Designing a minibinder against a DUF86 domain-containing protein

The binder covers a largely helical surface of its target, a DUF86 domain-containing protein, where hydrophobic side chains lie among charged ones. The binder has 64 residues and meets this surface with two helices. All structures and binding outcomes here come from computational prediction, not from measurement.

Target sequence: MFNEVYQYSLETILEHIKVCNKRFSEIKEPSDFIATEYGHILLDAIVTRLQAVGENLKNIFRKHTILEEKYPEIEWNKIIRFRDFISHHYEMLDYEIVFEIGKNHLPKLQTVIEEELKRCSNV

Starting binder: SEVEEYVESPYWLADITAGIISRAKRAAREARRAGDRRAQRYHERLARRLERTKRNLLRLAASQ

This is the structural model for those sequences.
Amino acid sequence: MFNEVYQYSLETILEHIKVCNKRFSEIKEPSDFIATEYGHILLDAIVTRLQAVGENLKNIFRKHTILEEKYPEIEWNKIIRFRDFISHHYEMLDYEIVFEIGKNHLPKLQTVIEEELKRCSNV
Amino acid sequence: SEVEEYVESPYWLADITAGIISRAKRAAREARRAGDRRAQRYHERLARRLERTKRNLLRLAASQ
């Protein structure tokens, strides 16, 4: 069976991803992040949500390895450690990297989280 | 799960950065061929900035 904390953490992660995607929808190209004060605000908001995703994944991985076993195509450890990177080395996080993550990495993670939540609901 | 909690993130970001650098260098070459000096300079500056970022990420990874 599954743990209620596990399911709650997945739901929380999905909510953060959805908010992140909403913020990204206002960004056409990476330079939009630095073109205006509003772009800078969006960048910070996105990074904060990505940090929250990593924190919630870290909490899951303290007790469970099932995500890594079922979805080895996702670099789980690297996503989890990204949270610590943001906390200590934010100045090294170029907005081009944030755009690439949102465009090419976040959708893959979202798909996996949604699939796993469906499994939790099929009890 | 990897035993090492922290080691992989700067390498992962460096790999992502390398991909962005490669695309920027290609875009600069295309802009040069098209005679678009503004776009060429933009992409060349982007590549140089990200090369520095990548080096810093690799140094961080090596220090952990």
């Amino acid at each position: 069976m599954f743990n209620e904390v596990y399911q709650y953490s997945l739901e929380t992660i999905l909510e953060h991803i959805k908010v992140c995607n909403k913020r990204f929808s206002e960004i056409k190209e990476p330079s939009d992040f630095i073109a205006t004060e509003y772009g800078h605000i969006l960048l910070d908001a996105i990074v904060t949500r990505l940090q929250a995703v990593g924190e919630n994944l870290k909490n899951i991985f303290r007790k469970h390895t099932i995500l890594e076993e079922k979805y080895p195509e996702i670099e789980w450890n690297k996503i989890i450690r990204f949270r610590d990177f943001i906390s200590h080395h934010y100045e090294m996080l170029d907005y081009e990297i944030v755009f690439e993550i949102g465009k090419n990495h976040l959708p893959k993670l979202q798909t996996v989280i949604e699939e796993e939540l469906k499994r939790c609901s099929n009890v | 799960s990897e035993v090492e909690e922290y080691v992989e993130s700067p390498y992962w970001l460096a790999d992502i950065t390398a991909g962005i650098i490669s695309r920027a260098k290609r875009a600069a070459r295309e802009a040069r061929r098209a005679g678009d000096r503004r776009a060429q300079r933009y992409h060349e500056r982007l590549a140089r900035r990200l090369e520095r970022t990548k080096r810093n990420l690799l140094r961080l990874a090596a220090s952990q």

Each mutant is made from, and compared with, the best binder so far, which we call the template. Mutations are always in the binder.

1. Q: I16, in the first helix, rests against target E100 and H105. Judge the I16L mutant: does predicted binding drop? A: No, it holds steady, and the template stays. Leucine keeps target H105 and trades E100 for I101, while binder E8 picks up target R81. The site seems to tolerate a differently branched side chain of the same size.

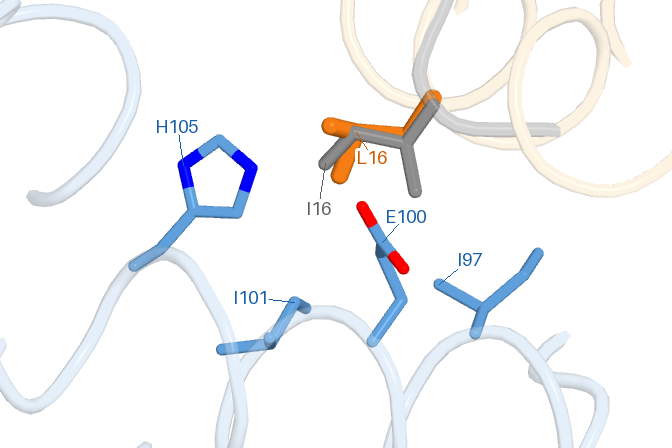
I16L near target I97, E100, I101 and H105, with the old side chain in gray, the new one in orange and target residues in blue. Only one of the repeated predictions is pictured each time, with dashes for its possible hydrogen bonds; the text goes by what most predictions agree on, which may be fewer bonds.

2. Q: W12, also in the first helix, lies against target K78 and F82. For the W12S mutant, what is the direction of any change in binding? A: Downward: predicted binding deteriorates, so W12 stays. The mutant cannot be placed reliably on the target. Small, polar serine probably cannot replace the broad surface that tryptophan offers a lysine chain and an aromatic ring.

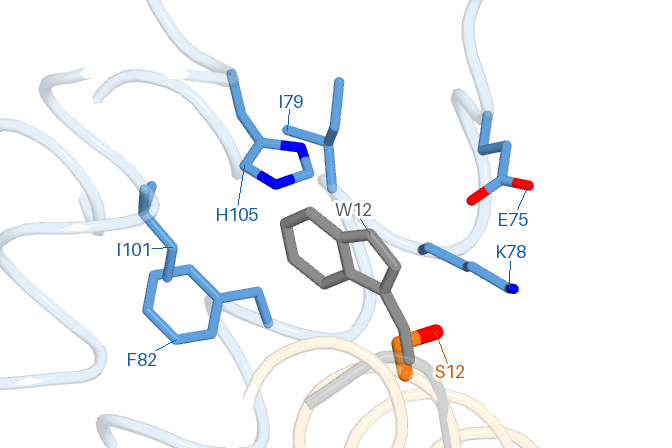
W12S, with target residues including K78, F82, I101 and H105.

3. Q: Further along that helix, I20 touches target E96, I97 and E100. Does I20E confer improved recognition of the target? A: No, predicted recognition worsens greatly, and we keep I20. No dependable binding arrangement emerges. A likely reason is that glutamate removes hydrophobic packing while bringing a negative charge close to the target's own glutamates.

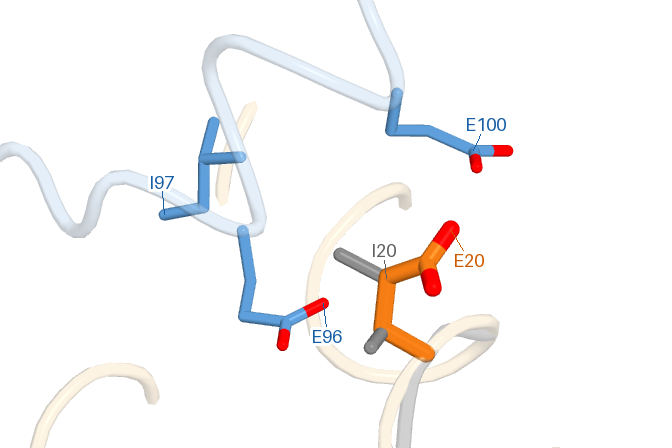
I20E laid onto the template's pose, beside target E96, I97 and E100.

4. Q: R49, in the second helix, forms a salt bridge with target D94 and both hydrogen-bonds to and leans on target Y95. If the template acquires R49K, which way would binding move? A: Downward, most likely, so R49 stays. The mutant's placement is uncertain. Lysine preserves the charge, which suggests that arginine's reach and flat, hydrogen-bonding tip also matter.

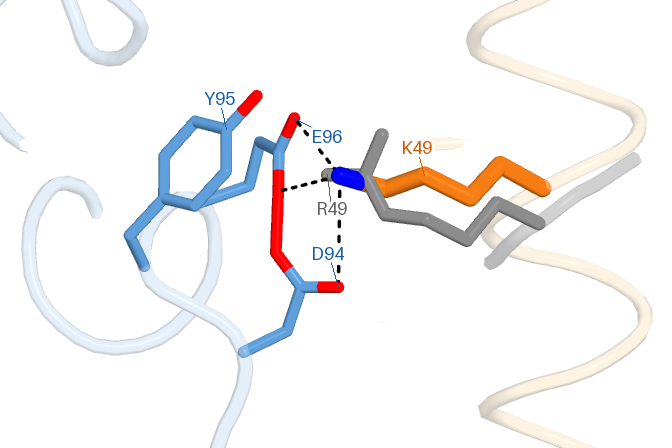
R49K beside target D94, Y95 and E96.

5. Q: E5, early in the first helix, lies against target R81 and forms a salt bridge with it. Judge the charge reversal E5K: does binding drop? A: No, it holds steady in the prediction, and the template is unchanged. Lysine makes no lasting contact with the target, so this particular salt bridge appears dispensable.

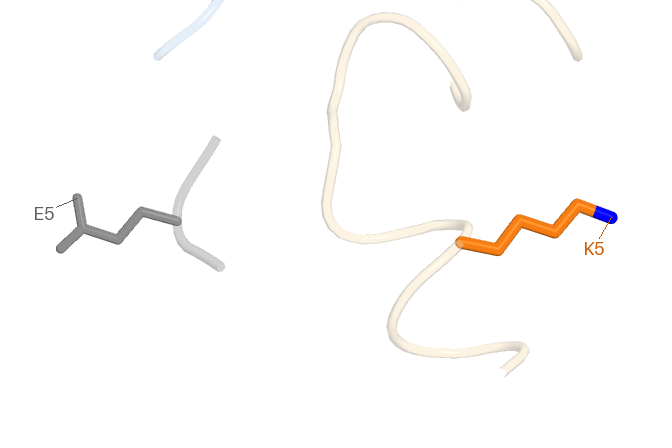
E5K, with the old binder laid onto the new pose and no target residue close enough to draw.

6. Q: One helical turn on, S9 touches target R81. In which direction, if any, does S9M shift binding? A: Upward: predicted binding improves, and this mutant becomes the template. Methionine reaches target K78, R81, F82 and F85, although binder W12 loses touch with target F82. A long, flexible, nonpolar chain plausibly suits both the aromatic rings and the hydrocarbon stems of the basic residues.

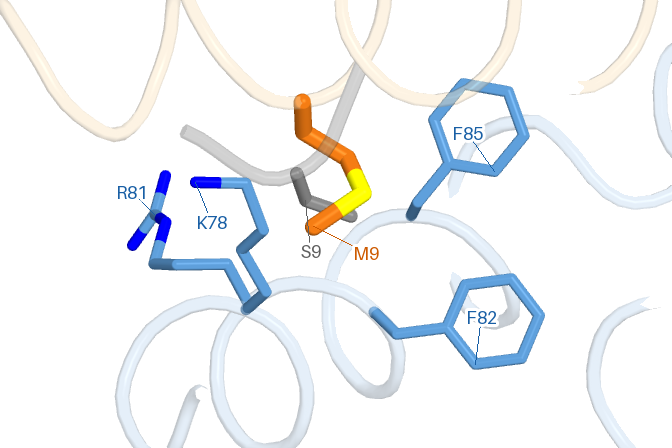
S9M among target K78, R81, F82 and F85.

7. Q: L46, in the second helix, sits against target E96. Does L46M improve recognition of the target? A: No, computed recognition worsens, and L46 remains. Methionine touches the same target residue, so the contacts do not explain the loss.

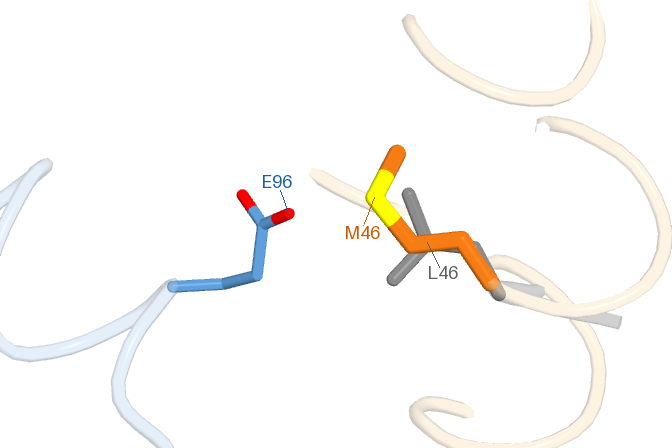
L46M next to target E96.

8. Q: Binder M9 now nestles among target K78, R81, F82 and F85. Suppose the template takes on M9Y: where would binding go? A: Sharply downward, by the prediction, so we retain M9. Tyrosine holds target R81 and F85 but loses K78 and F82. Binder W12 and I16 both leave target I101, gaining target F82 and H105 respectively. The rigid ring probably cannot fit where methionine bends, and disturbs its neighbours.

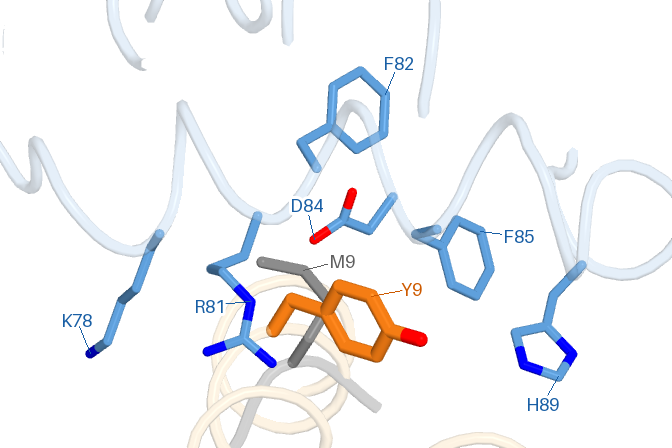
M9Y, with target residues including K78, R81, F82 and F85.

9. Q: L57, in the second helix, contacts target F85 and M92. Consider L57Y: does binding fall? A: No, modelled binding stays about level, and the mutation is not carried forward. Tyrosine keeps those partners, adds target I97 and hydrogen-bonds to the backbone of target M92. The cost of taking its hydroxyl out of water may offset the added contact.

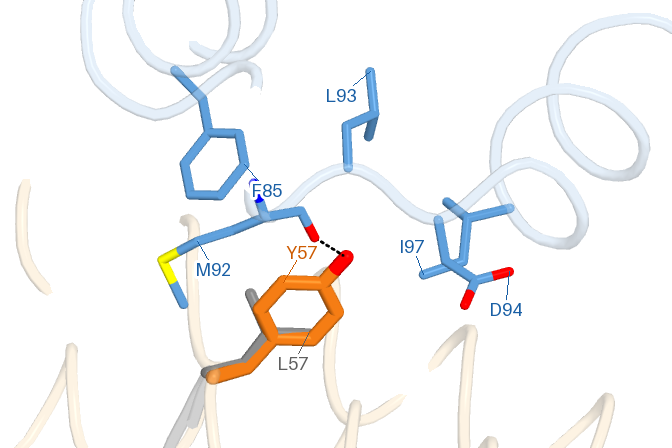
L57Y near target F85, M92, L93, D94 and I97.

10. Q: Y6, in the first helix, only grazes target R81, while binder L57 still meets target F85 and M92. For Y6D and L57F together, what is the direction of any change? A: Upward: predicted binding improves, and both enter the template. Aspartate settles against target R81 and forms a salt bridge, while phenylalanine adds target I97 to leucine's partners. Charge pairing, broader hydrophobic packing or both could be responsible, since neither mutation is tested alone.

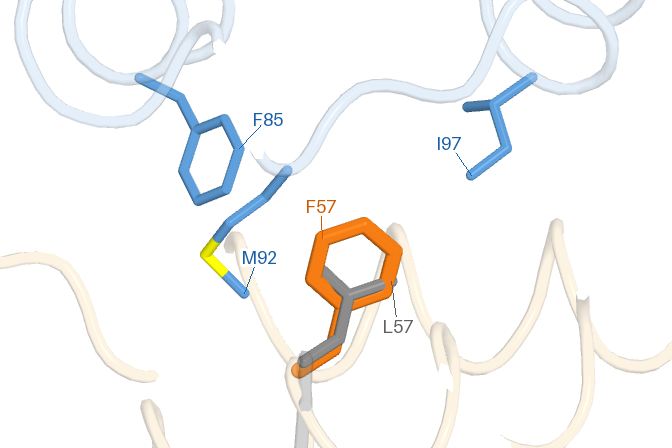
L57F beside target F85, M92 and I97.

11. Q: T17, in the first helix, makes only glancing contact with target I97. Does T17V give better recognition? A: No, predicted recognition worsens, and T17 stays. Valine does sit against target I97, but binder I20 loses that same residue and binder W12 loses target I101. The new contact may come at the expense of more useful ones.

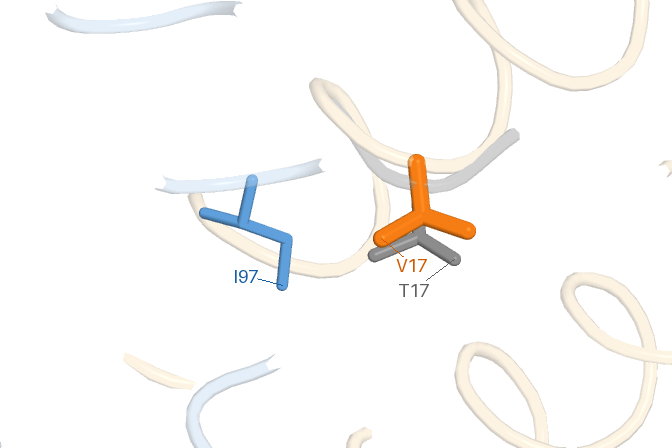
T17V next to target I97.

12. Q: Return to binder L46, resting on target E96. If the template acquires L46A, which way would binding move? A: Probably nowhere; the prediction stays flat, and we keep leucine. Alanine hardly reaches target E96, but binder Y42 now touches target S31 and hydrogen-bonds to target Y95 and E96. These contacts may compensate for the shorter side chain.

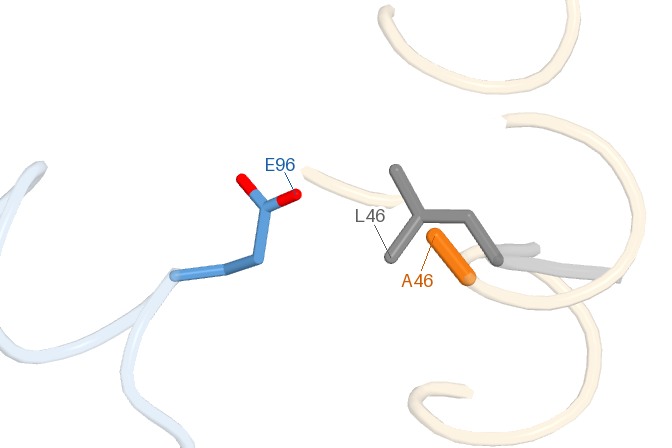
L46A next to target E96.

13. Q: In the second helix, F57 covers target F85, M92 and I97, and binder L60 covers target F85, H89 and M92. Judge F57M with L60G: does binding drop? A: Yes, predicted binding drops steeply, and neither is kept. Methionine only brushes target M92 and I97, and glycine has no persistent contact. Binder W12 and I16 lose target I101, though W12 gains a hydrogen bond to target E75. Lost hydrophobic packing is the likely cause, and glycine may also loosen the helix, but we cannot divide the blame between the mutations.

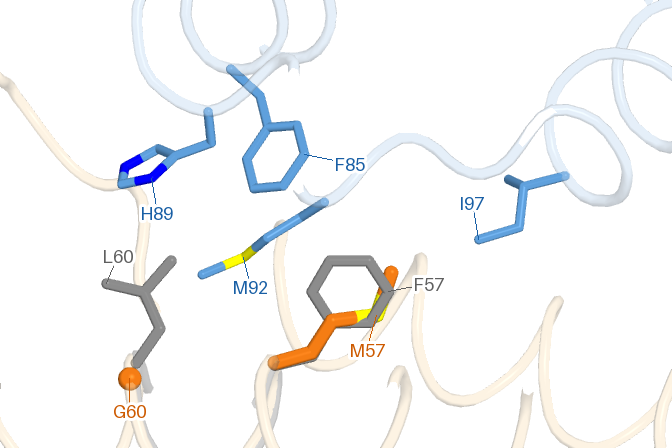
F57M and L60G near target F85, H89, M92 and I97.

14. Q: P10, in the first helix, has no regular partner on the target. What direction, if any, does binding take with P10I? A: Upward: computed binding improves, and I10 joins the template. Isoleucine reaches target F85, even as binder D6 loses its packing against target R81 and binder W12 and I16 lose target I101. The gain may come from covering the aromatic ring, from removing a proline that strains the helix, or from both.

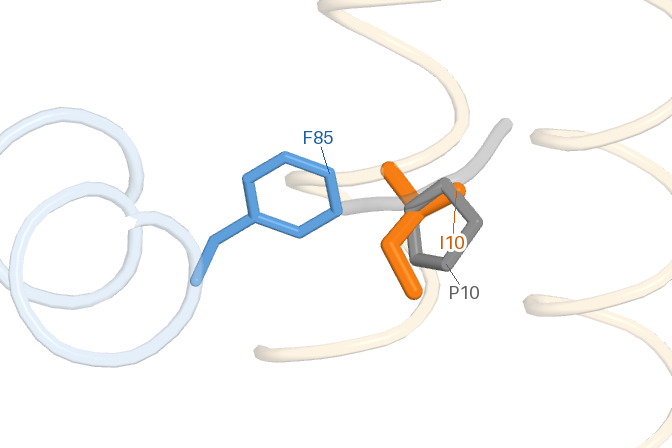
P10I next to target F85.

15. Q: Binder D6 still holds its salt bridge to target R81. Does D6F confer improved recognition? A: Yes, predicted recognition improves, and this mutant becomes the template. Phenylalanine gives up the salt bridge and lies against target D84 and F85. Extending the nonpolar cover around target F85 appears to be worth more than the charge pair.

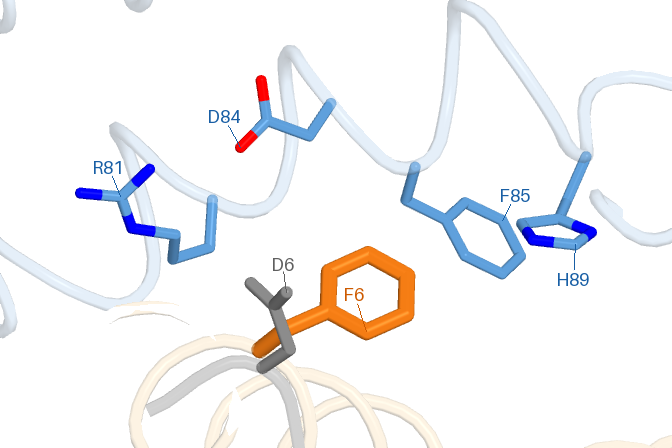
D6F near target R81, D84, F85 and H89.

16. Q: Binder I16 sits against target E100 and H105. Were the template to gain I16F, where would binding head? A: Downward, according to the prediction, so I16 stays. Phenylalanine touches target I101 and H105, while binder W12 loses target H105 and gains E75. Leucine reaches the same partners without penalty in an earlier template, so the ring's bulk may be displacing the tryptophan.

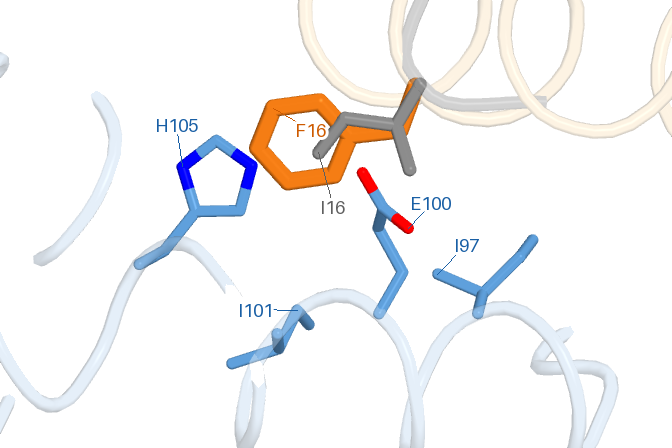
I16F near target I97, E100, I101 and H105.

17. Q: E2, at the start of the first helix, touches target R81 and forms a salt bridge with it. Judge E2D: does binding fall? A: No, predicted binding holds steady, and the template keeps E2. Aspartate preserves both interactions, while binder W12 gains target F82 and binder E5 loses target N77. Either acidic side chain seems able to serve here.

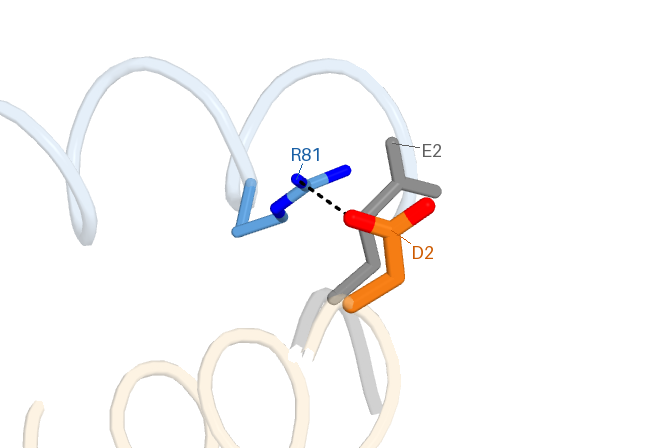
E2D next to target R81.

The best design overall is mutant 15, which carries Y6F, S9M, P10I and L57F relative to the start. It is predicted to bind far better than the starting binder, and its interface is modelled with confidence.

Final binder: SEVEEFVEMIYWLADITAGIISRAKRAAREARRAGDRRAQRYHERLARRLERTKRNFLRLAASQ

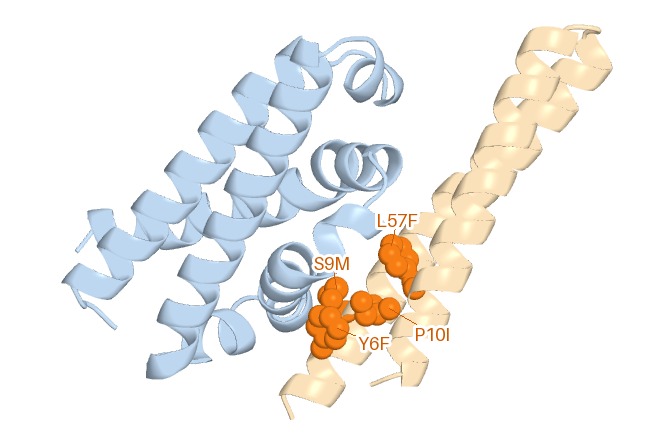
The final complex, with the target in pale blue, the binder in pale orange and side chains that differ from the start as orange spheres.

What, then, does this target want from a binder? The predictions favor hydrophobic cover around target F85, supplied by binder F6, M9, I10 and L13 from one helix and F57 and L60 from the other. Shape matters within this group: position 9 prefers flexible methionine to serine or tyrosine, position 6 prefers phenylalanine to aspartate, and position 10 prefers isoleucine to proline. Substantial nonpolar side chains at 57 and 60 also cover target M92, and replacing them together with methionine and glycine is very costly.

Elsewhere on the binder, the predictions favor keeping the large ring of W12 against target K78, hydrophobic I20 against target I97, and R49 against target D94 and Y95. Position 16 suits a medium aliphatic side chain. The salt bridges to target R81 look more negotiable, at least one at a time.

Besides the poorer choices around target F85, the predictions advise against serine at binder position 12, phenylalanine at 16, valine at 17, methionine at 46, lysine at 49 and especially glutamate at 20, which faces acidic target residues. An added contact is not enough in itself: the predictions favor side chains whose size and chemistry fit the patch they cover.